An aspartate set in a strand, between a phenylalanine and a leucine, is a landmark of this site on a bacterial polymerase nucleotidyl transferase domain-containing protein. The surrounding surface offers more acidic residues, a pair of arginines and a hydrophobic stretch of helix. The binder is a nanobody, and each variant is compared with the working design, the best so far. Nothing here is measured: the structures are predictions, and each effect on binding is judged computationally from the modelled interface.

Target sequence: MDATQTTDDLVRQIVQLAHPVKVFLFGSAVRGAMTADSDIDLLVVMPDGTHRRHTAQRLYCEISNIKTAFDLVVATPSDLERHGADSSLIYQTVLKEGKLLYAV

Starting nanobody: QVQLQESGGGLVQPGGSLRLSCAASGFTDDPLFQSWVRQAPGEGREWVSYIMWRSGRKYYARSVKGRFTIARDNVKNTLYLLMDSLKSDDTAVYYCARFGFDDDTDELVLHWGQGTQVTVSS

Predicted structure:
């Protein structure tokens, strides 16, 4: 029932299923907006060459036993390099204020 | 044939309110998120607010949190930005944006509206 426990379980499943390079939590990066049962938003960094949308679709189909709504943004290191400084895109916000939850 | 059409901008005094609208048409795929982005004179673009498509979760830049509200009407395919307690530094062109990746090519697909001017001055 703790949002942290649900997030940890979600990250464990993502790591098992997809073997990401990194996983960041965002949402809590907009400080002061978080509620106890807030939805979970994750940036899942996959190796270059990964099909981002198909990976997200597979994860949504295969992740189980998560009661809270969640959103996955799948990106690659090249995405972050090319777009991470663009203040109009979500990547900058996650890189500046997101919480790193997993790294290889 | 996809389009995003903003409306609702205008001239307003400090402390005033505006409601911006962004009507979407022609889209067949779900986005990753929709957003409002603004560009002040002589400045780069900055995000203002976004809403995640799947969850409906809303995010705000620190400069607008508590004053602006993003909302979505799926029946009308319209995104809104409700702006209260406007300040002079909110003066900007406000753009509606729709962000995602193409399912076949995995290319970034970012569609922008034409923008609507918001001017806050006494």
């Amino acid at each position: 029932m703790d949002a942290t426990q649900t997030t940890d379980d979600l990250v464990r499943q993502i790591v098992q299923l997809a073997h990401p390079v990194k996983v960041f939590l965002f949402g809590s990066a907009v400080r002061g907006a978080m509620t106890a049962d807030s939805d979970i938003d994750l940036l899942v960094v996959m190796p270059d060459g990964t099909h981002r949308r198909h990976t997200a679709q597979r994860l949504y189909c295969e992740i189980s036993n998560i009661k809270t709504a969640f959103d996955l943004v799948v990106a690659t290191p090249s995405d972050l390099e090319r777009h991470g400084a663009d203040s109009s895109l979500i990547y900058q916000t996650v890189l500046k204020e997101g919480k790193l939850l997993y790294a290889v | 044939q996809v389009q995003l059409q903003e409306s609702g901008g205008g001239l307003v005094q400090p402390g005033g309110s505006l409601r911006l609208s962004c009507a979407a048409s022609g889209f067949t795929d779900d986005p990753l998120f929709q957003s409002w982005v603004r560009q002040a004179p002589g400045e780069g673009r900055e995000w203002v607010s976004y809403i995640m498509w799947r969850s409906g979760r809303k995010y705000y830049a620190r400069s607008v949190k508590g004053r602006f509200t993003i909302a979505r009407d799926n029946v009308k395919n319209t995104l809104y930005l409700l702006m209260d307690s406007l300040k002079s530094d909110d003066t900007a062109v406000y753009y509606c944006a729709r962000f995602g990746f193409d399912d076949d090519t995995d290319e970034l697909v970012l569609h922008w509206g034409q923008g609507t001017q918001v001017t806050v001055s006494s």

Numbering runs sequentially along each chain, without an antibody scheme.

What happens with isoleucine in place of the binder's Phe33 and tyrosine in place of Phe101?

Result: Predicted affinity increases greatly, and this becomes the working design. In CDR3, Phe101 rests against target Arg52; tyrosine keeps that contact, adds target Arg53 and hydrogen-bonds to the backbone of target Val74, which a phenylalanine side chain cannot do. In CDR1, position 33 moves from target Ile90 to Leu89. The pose also shifts, so neither mutation can take sole credit.

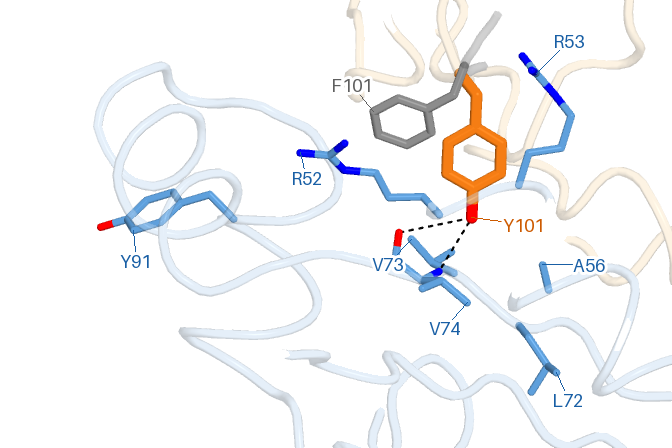
Tyrosine (orange) in place of Phe101 (gray), with target residues including Arg52, Arg53 and Val74 in blue. The close-ups each come from a single predicted structure, whose polar contacts are dashed; the text counts only contacts that most of the models share.

How does the binder fare with tryptophan in place of Tyr50, phenylalanine in place of Tyr59 and histidine in place of Tyr101?

Result: Predicted affinity decreases. Phe59 still meets target Gly27 but lacks the hydroxyl that bonds to Asp41. His101 stays against the target's arginines but loses the bond to Val74, while Trp50 trades target Leu89 for Ile90 in a shifted pose. The missing hydrogen bonds are a plausible cost.

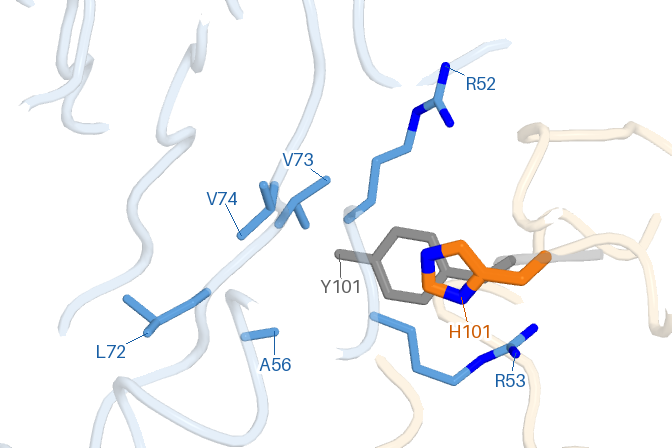
Histidine in place of Tyr101, beside target Arg52, Arg53 and Val74.

What about tryptophan in place of the binder's Tyr101, with glutamine in place of Glu107?

Result: There is a large decrease in predicted affinity. The variant cannot be placed reliably, so its contacts are unknown. Since Glu107 only grazes target Arg52, suspicion falls on tryptophan, which is bulkier than tyrosine and lacks its hydroxyl.

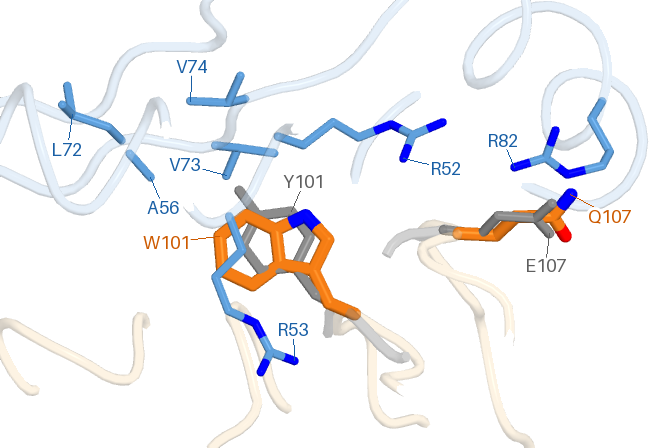
Tryptophan in place of Tyr101 and glutamine in place of Glu107, with target Arg52, Val74 and Arg82.

What follows from alanine in place of Tyr50 and methionine in place of Arg54, both in CDR2?

Result: The pair decreases predicted affinity. Alanine is too short to reproduce tyrosine's packing against target Leu89 and Thr93. Methionine still lies against target Tyr60 but gives up arginine's hydrogen bond to the backbone of target Phe70. Either loss could matter.

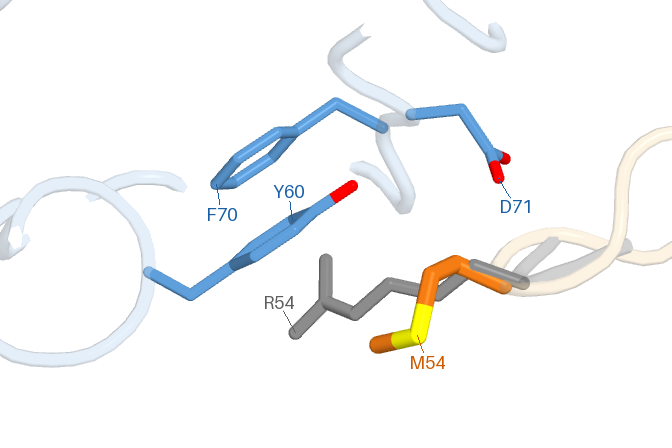
Methionine in place of Arg54, near target Tyr60, Phe70 and Asp71.

How does the binder respond to threonine in place of both Ser55 and Arg57?

Result: Predicted affinity is about the same, and the working design stands. Thr55 adds packing against target Asp71, but backbone hydrogen bonds to that residue are lost. Thr57 exchanges a salt bridge with target Asp39 for a hydrogen bond. Gains and losses may cancel.

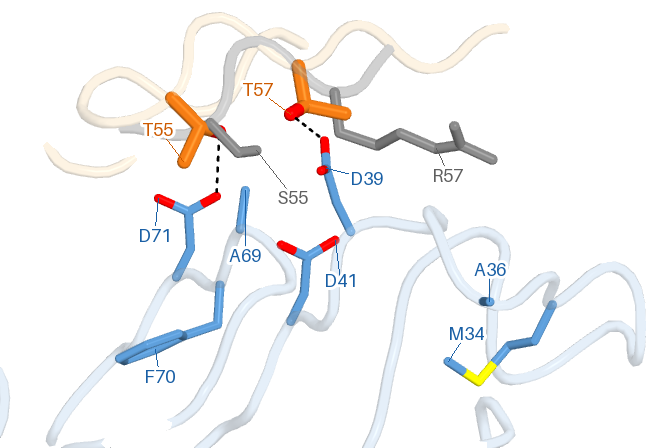
Threonine in place of Ser55 and Arg57, with target Asp39, Asp41 and Asp71.

What if the binder has valine in place of Tyr50, lysine in place of Met52 and valine in place of Tyr101?

Result: Predicted affinity decreases sharply, and no dependable pose emerges. Small valines replace two interface rings, and a charge arrives where methionine lies against target Phe26, Asp41 and Asp71. Lost packing is a reasonable guess, though the three effects cannot be separated.

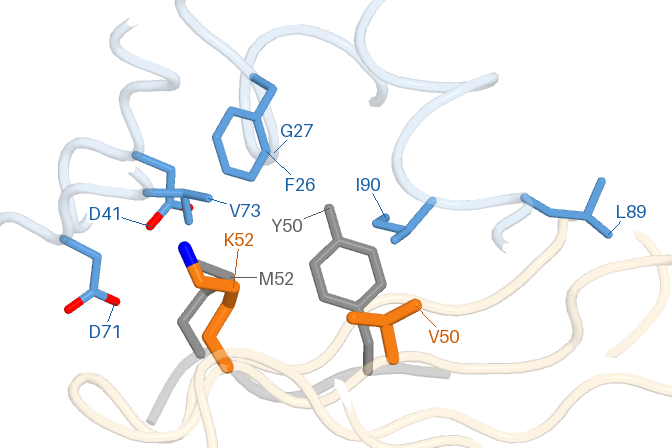
Lysine in place of Met52 and valine in place of Tyr50, with target Phe26, Asp71 and Leu89.

What comes of leucine in place of the binder's Tyr50 and tyrosine in place of Asp102?

Result: Little changes in predicted affinity, and neither mutation is kept. Leucine settles against target Ile90 instead of Leu89 and Thr93, suggesting that position 50 can manage without a ring. Position 102 loses its backbone hydrogen bond to target Arg53, and tyrosine finds no lasting partner.

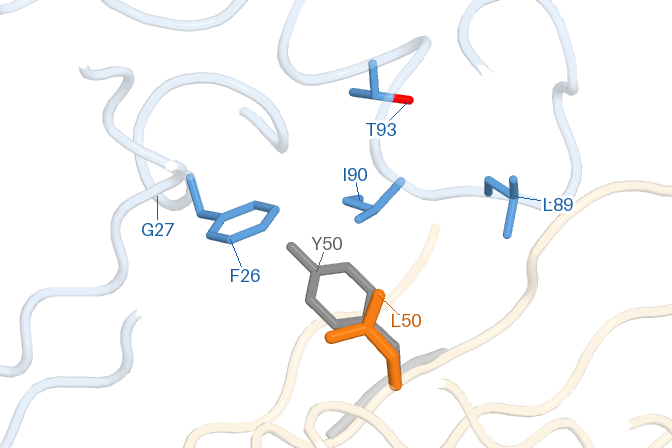
Leucine in place of Tyr50, beside target Leu89, Ile90 and Thr93.

How does the binder do with glycine in place of Trp53, threonine in place of Arg57 and leucine in place of Val109?

Result: Predicted affinity increases, and all three mutations enter the working design. Thr57 again hydrogen-bonds to target Asp39 where arginine forms a salt bridge, and binder Tyr101 gains packing against target Val74. Positions 53 and 109 have little contact with the target before or after, so the contacts do not clearly explain the gain.

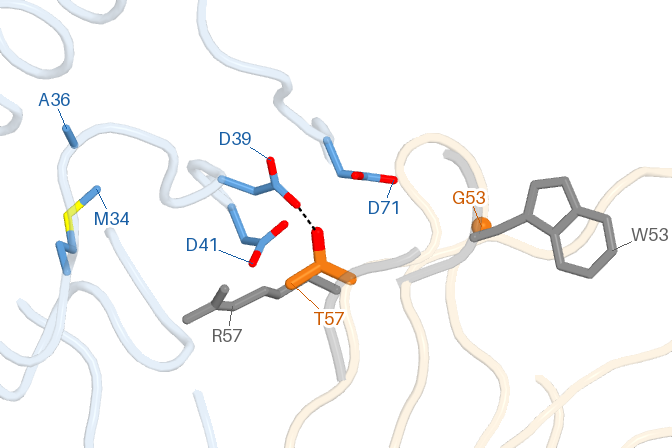
Threonine in place of Arg57 and glycine in place of Trp53, with target Asp39, Asp41 and Asp71.

What is the effect of glycine in place of the binder's Met52 and arginine in place of Thr57?

Result: A steep decrease in predicted affinity follows. Glycine forfeits methionine's packing against target Phe26, Asp41 and Asp71. Arginine forms salt bridges with target Asp39 and Asp41, but these apparently cannot make up for the missing side chain.

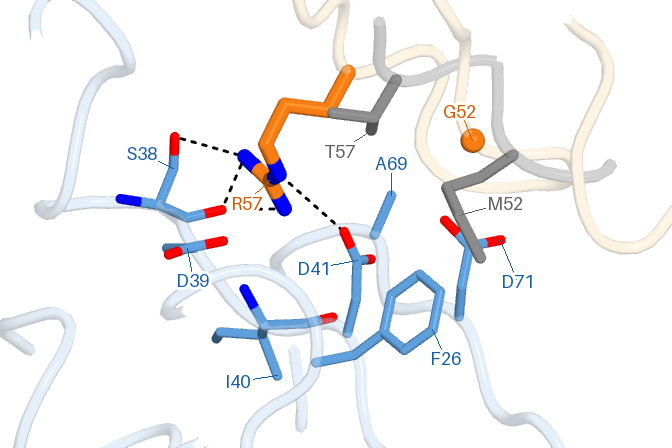
Glycine in place of Met52 and arginine in place of Thr57, with target Phe26, Asp39 and Asp41.

What about threonine in place of the binder's Ser55, with leucine in place of Phe99?

Result: Together they increase predicted affinity, and both are carried forward. Threonine keeps serine's hydrogen bonds to target Asp71 and, with its extra methyl group, fits against target Ala69, Phe70 and Asp71. In CDR3, position 99 moves from target His83 to Ile90, a natural hydrophobic partner for leucine. Either mutation may contribute.

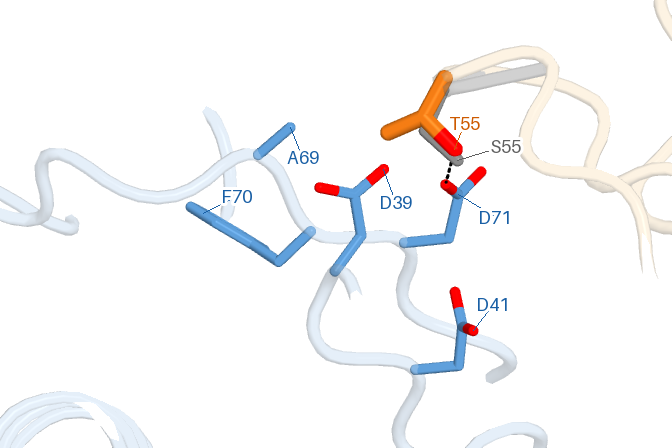
Threonine in place of Ser55, beside target Ala69, Phe70 and Asp71.

What happens in CDR3 with glutamate in place of Asp106 and phenylalanine in place of Leu108?

Result: Predicted affinity decreases greatly, and the variant's placement is uncertain. In the working design, Asp106 hydrogen-bonds to target His51, Arg52 and Arg53 and pairs with the charge of Arg52, while Leu108 nestles among target Ala75, Asp79 and Ile90. A longer acid or a larger ring may not fit these surroundings.

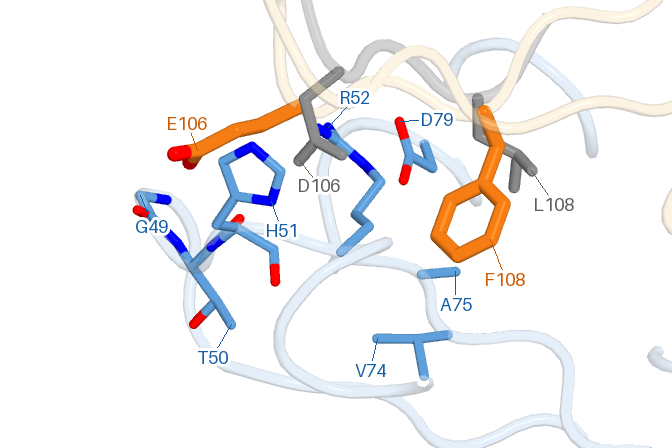
Glutamate in place of Asp106 and phenylalanine in place of Leu108, overlaid on the earlier pose with target His51, Arg52 and Ala75.

What if the binder carries leucine in place of Tyr50 and histidine in place of both Arg54 and Leu108?

Result: The variant shows a large decrease in predicted affinity. His54 loses arginine's contact with target Tyr60, position 50 moves from target Thr93 to Ile90, and CDR1 lets go of target Leu89. His108 gains hydrogen bonds to target Val74 and Tyr91 but leaves Ile90 and His83. The new polar contacts seem a poor exchange.

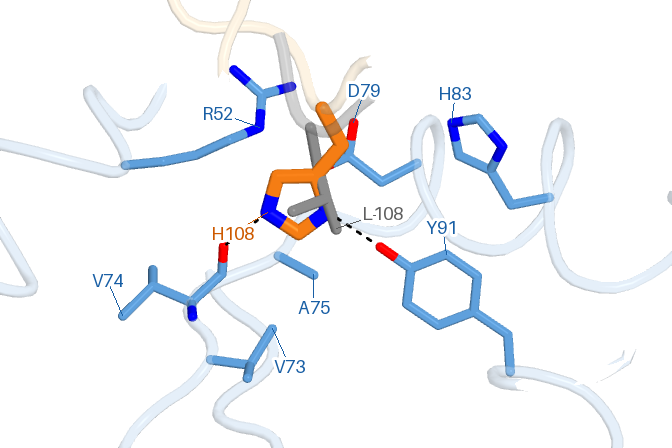
Histidine in place of Leu108, among target Val74, Ala75, Asp79 and Tyr91.

How does the binder fare with arginine in place of Thr57, proline in place of Glu107 and valine in place of Leu109?

Result: Predicted affinity decreases. Position 57 switches its hydrogen bond from target Asp39 to Ser28, and framework Trp47 loses its hold on target Gln92. Pro107 and Val109 only brush the target, so any effect of theirs may come through loop shape.

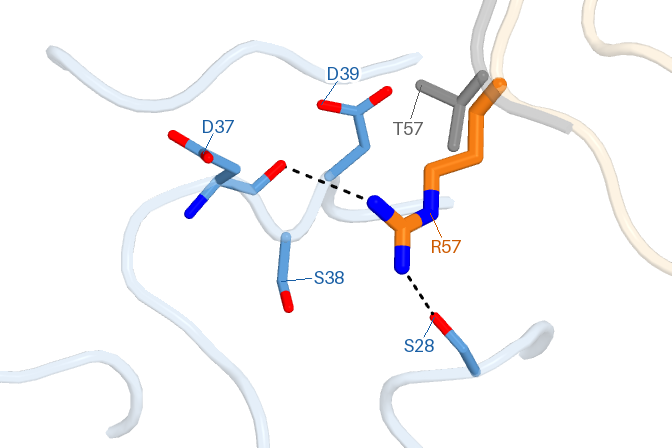
Arginine in place of Thr57, near target Ser28 and Asp39.

What follows from leucine in place of the binder's Met52 and arginine in place of Thr57?

Result: This combination decreases predicted affinity. Leucine touches the same target residues as methionine, and arginine replaces threonine's hydrogen bond to target Asp39 with salt bridges to Asp39 and Asp41. The contacts offer no clear reason for the decline.

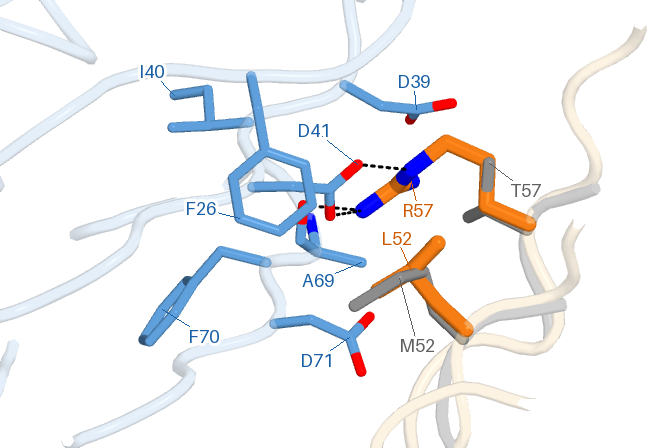
Leucine in place of Met52 and arginine in place of Thr57, with target Phe26, Asp39 and Asp41.

What comes of methionine in place of the binder's Tyr50 and histidine in place of Tyr59?

Result: Predicted affinity holds roughly steady, leaving the working design unchanged. Position 50 moves from target Thr93 to Phe26. Histidine preserves the hydrogen bond to target Asp41 and adds bonds to target Ser28, which may be why it can stand in for tyrosine.

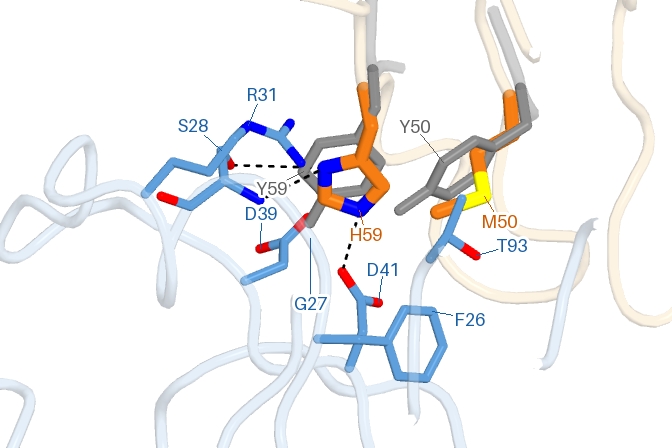
Histidine in place of Tyr59 and methionine in place of Tyr50, with target Phe26, Ser28 and Asp41.

How does the binder respond to arginine in place of both Tyr59 and Glu107?

Result: Predicted affinity decreases steeply. Arg59 forms a salt bridge with target Asp41 but loses the ring's packing against target Gly27 and Asp41. Arg107 brings a positive charge close to target Arg82, where repulsion is likely, and CDR1 loses contact with target Phe26 and Leu89. Both mutations may share the cost.

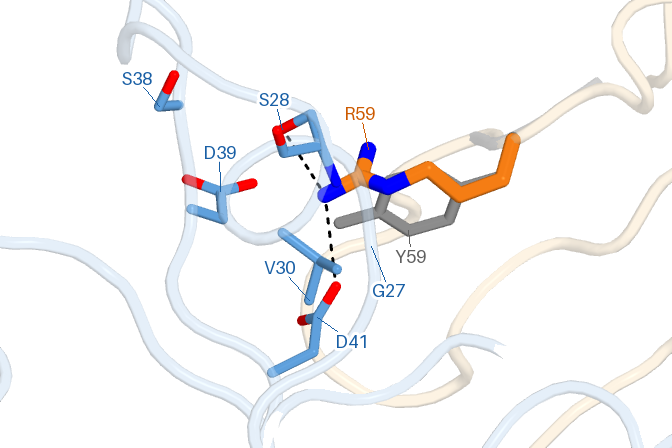
Arginine in place of Tyr59, beside target Gly27, Ser28 and Asp41.

The best design overall differs from the start by Ile33, Gly53, Thr55, Thr57, Leu99, Tyr101 and Leu109. Its predicted affinity is far higher, and its interface is modelled with confidence.

Final nanobody: QVQLQESGGGLVQPGGSLRLSCAASGFTDDPLIQSWVRQAPGEGREWVSYIMGRTGTKYYARSVKGRFTIARDNVKNTLYLLMDSLKSDDTAVYYCARLGYDDDTDELLLHWGQGTQVTVSS

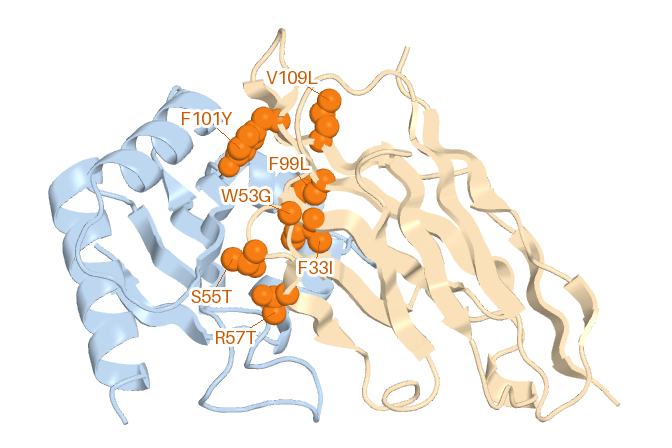
The whole final complex, with the target pale blue, the binder pale orange and side chains that differ from the start as orange spheres.

What does this target want from a binder? In CDR3, the predictions favor tyrosine at 101, lying against target Arg52 and Arg53 and bonding to the Val74 backbone, and a short acid at 106 beside target His51 and Arg52. They also favor aliphatic side chains at binder positions 33, 99 and 108, around target Leu89 and Ile90.

In CDR2, they favor methionine at 52 against target Phe26, small hydroxyl-bearing residues at 55 and 57 for target Asp71 and Asp39, and a ring at 59 that can hydrogen-bond to target Asp41. Binder Arg54 supplies contact with target Tyr60, while position 50 appears to tolerate leucine or methionine.

The predictions weigh against stripping away binder Met52, replacing Tyr101, enlarging Asp106 and Leu108, or putting positive charge near target Arg82, although each warning rests on mutations made in combination. Even beside the target's aspartates, they favor close packing and well-placed hydrogen bonds over simply adding arginine.